The binder covers a helical patch on a STAS domain-containing protein from Sulfitobacter, a surface where oily side chains lie among charged ones. It is a 113-residue nanobody, numbered here sequentially along the chain and not by an antibody scheme. All structures and binding effects below are computed, not measured.

Target sequence: MTCKIMLSDRLHSGKADDLIRLLAQKSGQDITIDGLKVLSVGARAAEILLRFQRFCLSSGHVFQIEASPDFVDDLRLMGMAEALLGGEQPL

Starting nanobody: EVQLVESGGGVVQPGGSLRLSCVASRINLAYRDMAWYRQTPGNQRDWLATIHMFYKTKYADSVKGRFTVSRDNAKNTVYLQMNSLRPEDTALYYCRDEDGNYWGQGTLVTVSS

One helical stretch of the target supplies Ala16, Asp17, Ile20, Arg21, Leu23 and Ala24, and another supplies Arg44, Ile48, Arg51, Phe52 and Phe55. The nanobody meets them mainly with its CDR1 and CDR2 loops. Each mutant is built on, and compared with, the best design so far, called the working design.

What happens when the binder's Phe54 goes to Met and Asp99 to Trp? Phe54, in CDR2, nestles among the target's Ile20, Leu23, Ala24, Ile48, Arg51, Phe52 and Phe55, while Asp99, in CDR3, forms a salt bridge with target Arg51. The predicted effect is strongly negative, and the mutant cannot be placed reliably on the target. Losing either the ring or the charge pair could be responsible.

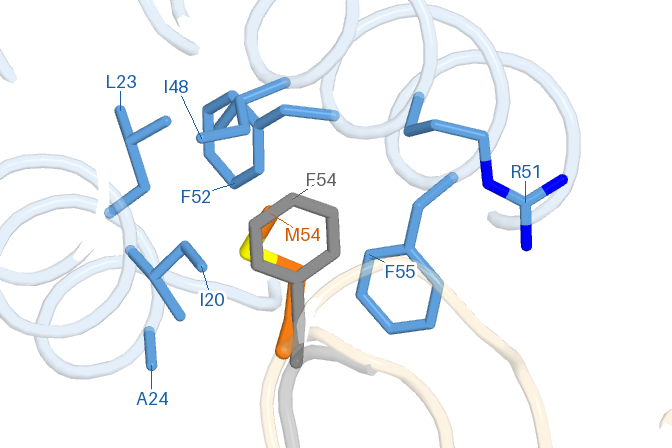
Phe54 to Met among target Ile20, Leu23, Ile48, Phe52 and Phe55, with the old side chain gray, the new one orange and target residues blue. Throughout, dashed lines are the polar contacts of just the one model drawn; a bond that most other predictions lack is treated as absent in the text.

How does the binder fare with Ala30 to Met, Asp33 to Lys, His52 to Tyr and Phe54 to Met? In CDR1, Ala30 grazes target Asp17 and Ile20, and Asp33 pairs with Arg51. His52 leans on target Phe55, and Phe54 fills its hydrophobic pocket. The predicted effect is again strongly negative, with no trustworthy binding arrangement. Lysine would bring a positive charge near an arginine, though that is only one suspect.

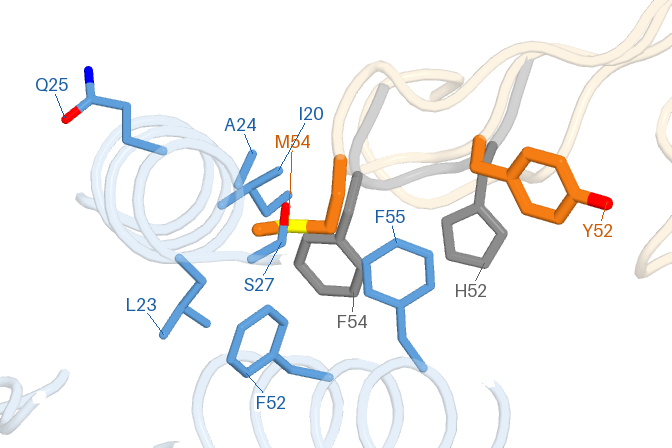
Phe54 to Met and His52 to Tyr, laid onto the earlier pose, with target Ile20, Leu23, Phe52 and Phe55.

What about the binder's Tyr55 to Ser alone? This CDR2 tyrosine only brushes the target's Ile20, Arg21 and Ala24. The predicted effect is negative, and the docking becomes uncertain. Those light contacts hardly explain it, but serine may be too short to cover this edge of the site.

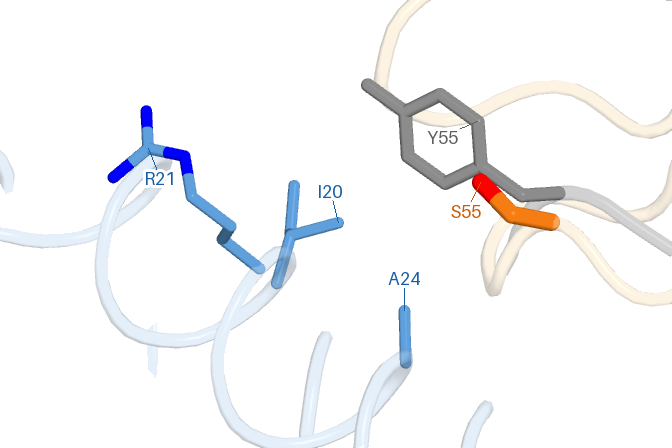
Tyr55 to Ser beside target Ile20, Arg21 and Ala24.

Where do Ala30 to Leu, Tyr31 to Phe, Phe54 to Tyr and Tyr55 to Leu take the binder? Tyr31 lies against target Ala16, Ile20, Arg44 and Ile48, and its backbone hydrogen-bonds to Arg51. Phe54 occupies the pocket, while Ala30 and Tyr55 sit lightly near target Ile20. Together the changes have a negative predicted effect and leave the placement unresolved. Possibly the oily pocket has no good partner for a tyrosine hydroxyl.

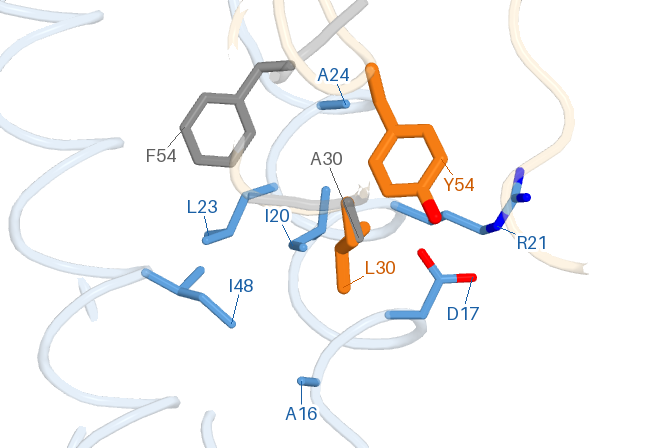
Phe54 to Tyr and Ala30 to Leu, laid onto the earlier pose, with target Asp17, Ile20, Leu23 and Ile48.

And the binder's Ala30 to Tyr with Phe54 to Met? The alanine skims target Asp17 and Ile20, and the phenylalanine spans both helical stretches. A large negative effect is predicted, without a dependable model of the complex. Met54 is common to all the steep drops so far, which suggests that a flexible chain stands in poorly for a flat ring.

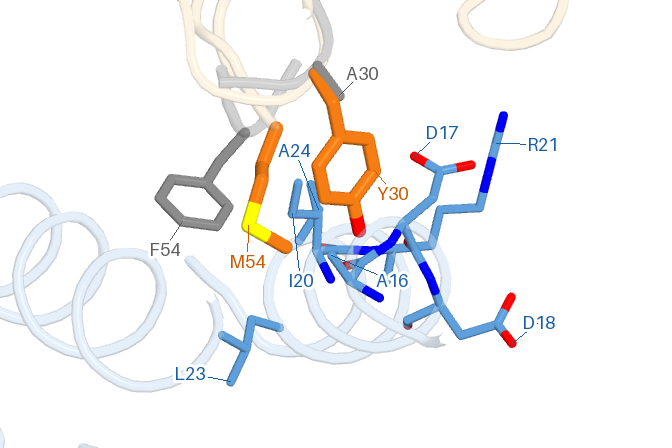
Phe54 to Met and Ala30 to Tyr, laid onto the earlier pose, with target Asp17, Ile20, Leu23 and Ala24.

What comes of Ala30 to Ile, Tyr31 to Glu, His52 to Phe and Phe54 to Asp? The binder's Ala30, Tyr31 and Phe54 all touch target Ile20, the alanine only faintly, and His52 rests on target Phe55. The prediction is negative, and no clear docking emerges. Burying aspartate among hydrophobic residues should be costly, although its share cannot be separated from the rest.

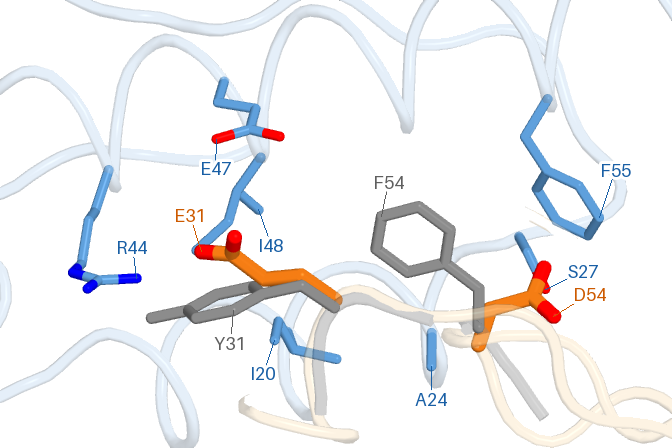
Phe54 to Asp and Tyr31 to Glu, laid onto the earlier pose, with target Ile20, Arg44, Ile48 and Phe55.

What does the binder's Ala30 to Ile do by itself? The alanine's methyl group just reaches target Asp17 and Ile20. The predicted effect is positive, and this mutant becomes the working design. Ile30 sits snugly against target Ala16, Asp17 and Ile20, probably filling space that alanine leaves empty.

Its neighbours in the binder adjust. Tyr55 gains a hydrogen bond to target Asp17 and closer contact with Ile20, Tyr31 shifts from target Ala16 and Ile20 toward Arg51, and Asp33 loses its salt bridge. The same isoleucine is present in the previous mutant, a reminder that companions can mask a useful change.

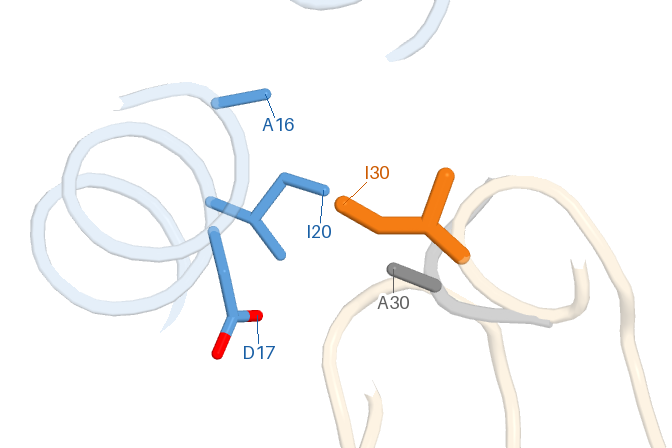
Ala30 to Ile beside target Ala16, Asp17 and Ile20.

How about the binder's Tyr31 to Asp with Phe54 to Met? Tyr31 now lies against target Arg51, keeping its backbone hydrogen bond, and Phe54 remains in the pocket. The pair has a strongly negative predicted effect, and the binder finds no convincing position. An acid near the target's arginines sounds attractive, but any benefit seems outweighed by the loss of the rings.

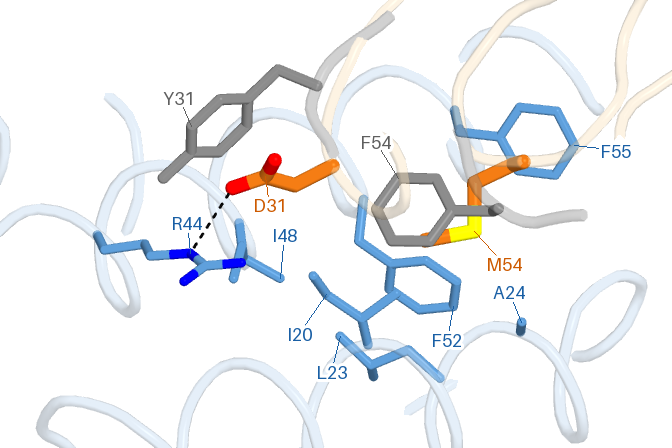
Phe54 to Met and Tyr31 to Asp with target Ile20, Arg44, Ile48 and Phe52.

What follows from the binder's Ile30 to His and Tyr55 to Val? Ile30 covers target Ala16, Asp17 and Ile20, while Tyr55 hydrogen-bonds to Asp17 and Arg21 and lies against Ile20 and Arg21. The predicted effect is sharply negative, with the docking in doubt. Valine has neither tyrosine's reach nor its hydroxyl, a plausible cause, though histidine may contribute.

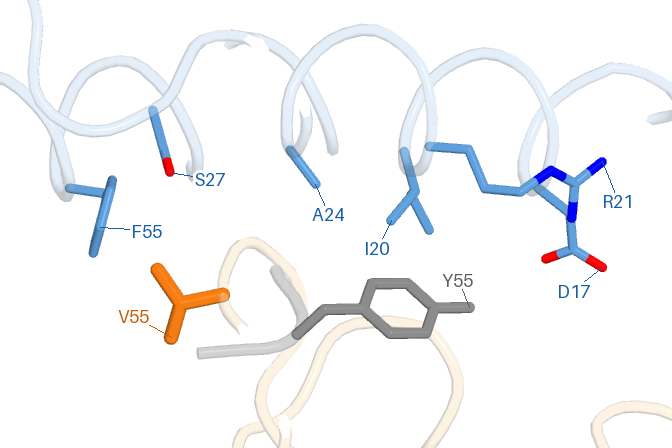
Tyr55 to Val near target Asp17, Ile20, Arg21 and Ala24.

How does the binder take His52 to Asn alone? The histidine ring rests on target Phe55. The predicted effect is neutral, so the working design stays. Asn52 makes only glancing contact with that phenylalanine, and the binder's Tyr31, Met53 and framework Asn73 loosen against target Arg51, Ile48 and Asp17, respectively. The ring at binder position 52 appears to contribute little.

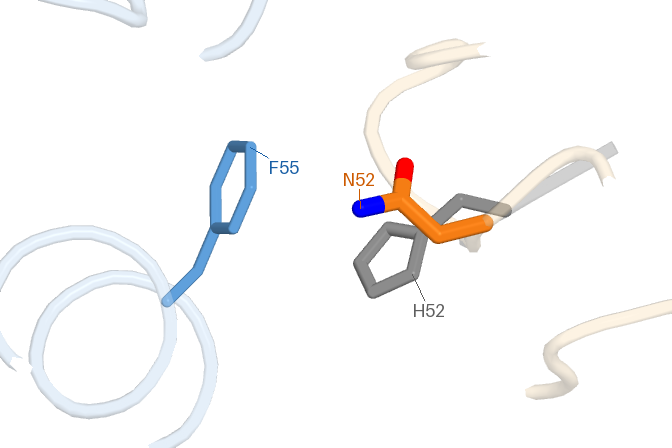
His52 to Asn beside target Phe55.

What if His52 to Asn is joined by Tyr31 to Leu, Lys56 to His and Gly100 to Asn? The binder's His52 and Lys56 both contact target Phe55, Tyr31 holds target Arg51, and Gly100 in CDR3 has no lasting contact. Here the predicted effect is positive, and all four changes enter the working design.

Leu31 keeps the backbone hydrogen bond to target Arg51 and settles against Arg44 and Ile48. His56 lies on target Phe55, Asn52 grazes it, and Asn100 stays clear of the target. The binder's Asp99 regains its salt bridge to Arg51, while Tyr55 lets go of target Asp17 and Ile20, and Asn73 loses a hydrogen bond to Asp17. Leucine may suit the hydrophobic Ile48, and His56 removes a positive charge facing an arginine-rich surface, but neither is tested alone.

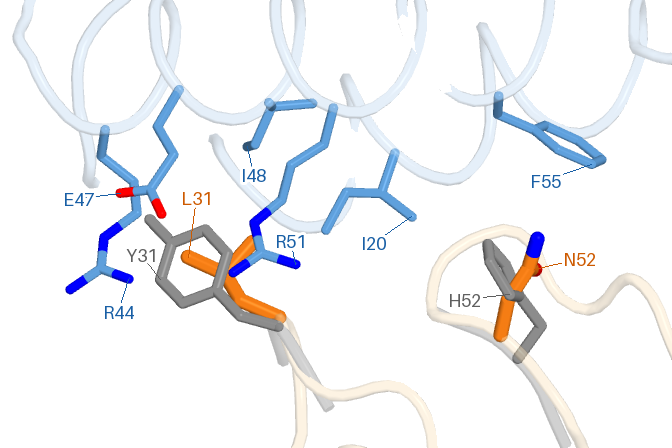
Tyr31 to Leu and His52 to Asn with target Arg44, Ile48, Arg51 and Phe55.

What is the effect of the binder's Phe54 to Ser on its own? The ring still sits among the target's Ile20, Leu23, Ala24, Ile48, Arg51, Phe52 and Phe55. The predicted effect is strongly negative, and the complex can no longer be modelled with confidence. This change isolates the position: small, polar serine presumably leaves the pocket empty, which marks Phe54 as an anchor.

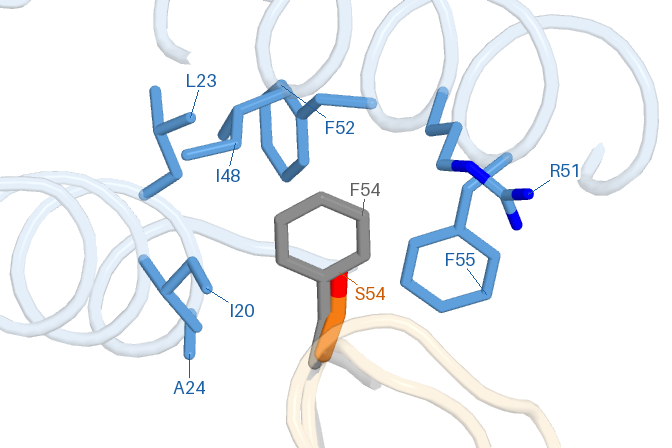
Phe54 to Ser, laid onto the earlier pose, with target Ile20, Leu23, Ile48, Phe52 and Phe55.

And the binder's Ile30 to His with no other change? Isoleucine currently presses against target Asp17 and Ile20. The predicted effect is negligible, and Ile30 is kept. His30 hydrogen-bonds to Asp17 while still contacting Ile20, so a polar ring seems to serve about as well at this half-charged, half-oily spot. That points to Val55 as the likelier problem in the earlier pair, although the working design has since changed.

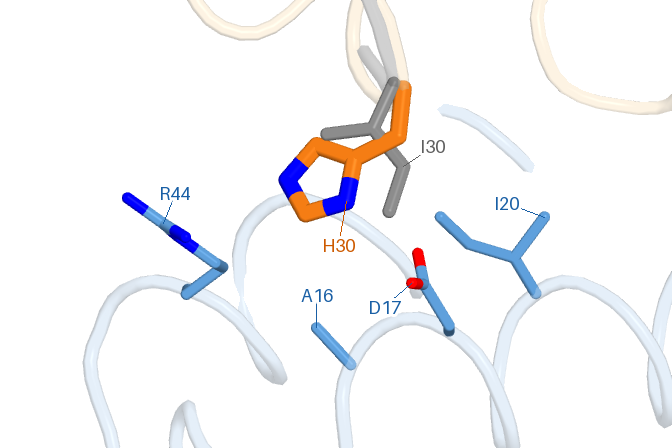
Ile30 to His with target Ala16, Asp17, Ile20 and Arg44.

How do Leu31 to Ser, Phe54 to Ile, Tyr55 to Ser and Asp99 to Tyr play out? The binder's Leu31 lies on target Arg44 and Ile48, Phe54 fills the pocket, Tyr55 hydrogen-bonds to Arg21, and Asp99 pairs with Arg51. The predicted effect is heavily negative, with no reliable placement. Three side chains shrink and a charge disappears, so the cost may well be shared.

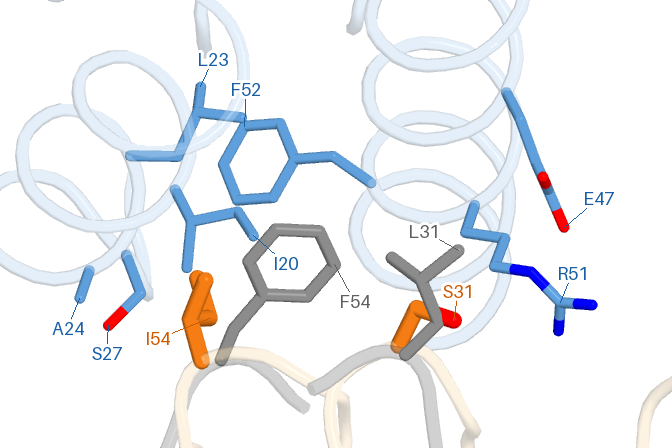
Phe54 to Ile and Leu31 to Ser with target Ile20, Leu23, Arg51 and Phe52.

What about Ile30 to Met, Asn52 to Tyr, Phe54 to Tyr and Tyr55 to Asp? The binder's Ile30 contacts target Asp17 and Ile20, Asn52 skims target Phe55, Phe54 sits in the pocket, and Tyr55 bonds to Arg21. A strongly negative effect is predicted, and the binding arrangement is unclear. Both mutants carrying Tyr54 fall behind, hinting that an aromatic ring is not enough, but both also replace Tyr55.

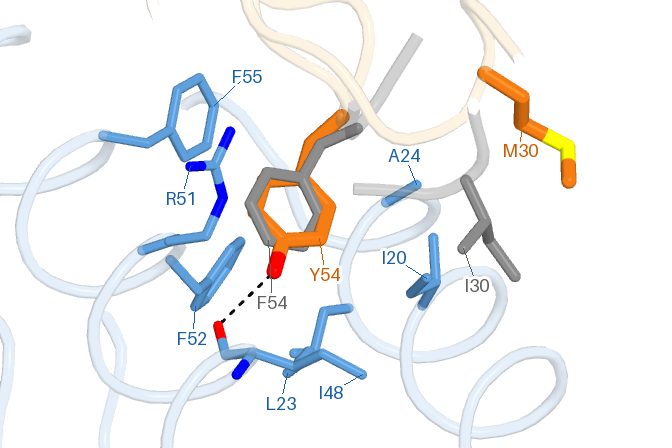
Phe54 to Tyr and Ile30 to Met with target Ile20, Leu23, Ile48 and Phe55.

What happens with the binder's Asn28 to Glu and Met53 to Ile? Asn28 in CDR1 has no persistent contact, while Met53 in CDR2 lies across target Ile20, Ile48 and Arg51. The predicted effect is positive, and both changes are carried forward. Glu28 forms a salt bridge with target Arg44, Ile53 contacts only Arg51, and the binder's Asp33 recovers its bridge to Arg51. The added charge pairing is an appealing explanation, though isoleucine could also help by stiffening the loop.

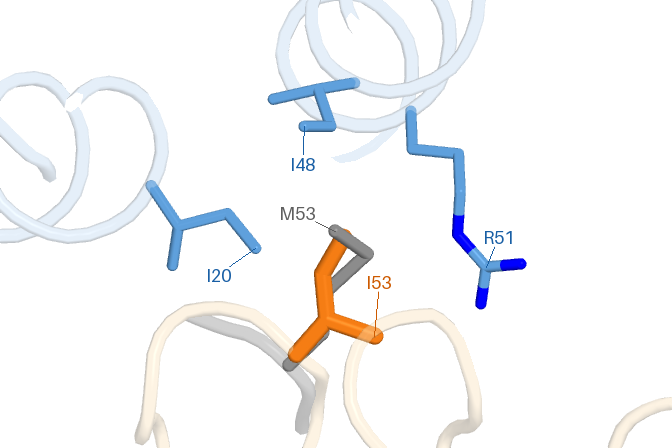
Met53 to Ile near target Ile20, Ile48 and Arg51.

This mutant is the best overall, with a confidently modelled interface and a large positive predicted effect relative to the start. It carries Glu28, Ile30, Leu31, Asn52, Ile53, His56 and Asn100.

Final nanobody: EVQLVESGGGVVQPGGSLRLSCVASRIELILRDMAWYRQTPGNQRDWLATINIFYHTKYADSVKGRFTVSRDNAKNTVYLQMNSLRPEDTALYYCRDEDNNYWGQGTLVTVSS

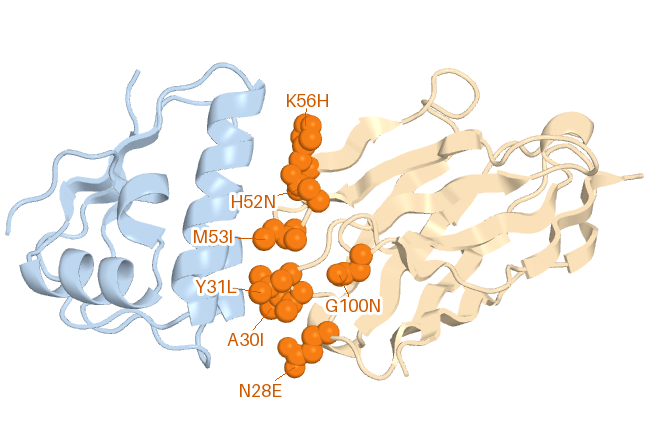
The whole final complex, with the target pale blue, the binder pale orange and side chains that differ from the start as orange spheres.

Above all, the predictions favor phenylalanine at binder position 54, in the pocket lined by the target's Ile20, Leu23, Ile48, Phe52 and Phe55. Beside it they favor tyrosine at binder position 55, reaching target Arg21, and at position 30 an isoleucine or histidine that meets target Asp17 and Ile20. The best model pairs the target's arginines with acids, Glu28 for Arg44 and Asp33 and Asp99 for Arg51. It also has the binder's Leu31 on target Ile48 with a backbone bond to Arg51, Ile53 against Arg51, and His56 on target Phe55, while binder position 52 needs no ring.

The changes to avoid are replacements of the binder's Phe54 or Tyr55, since every mutant lacking either is predicted to bind less well. Removing the acids facing target Arg51 also looks risky, though that is only tried alongside the loss of Phe54.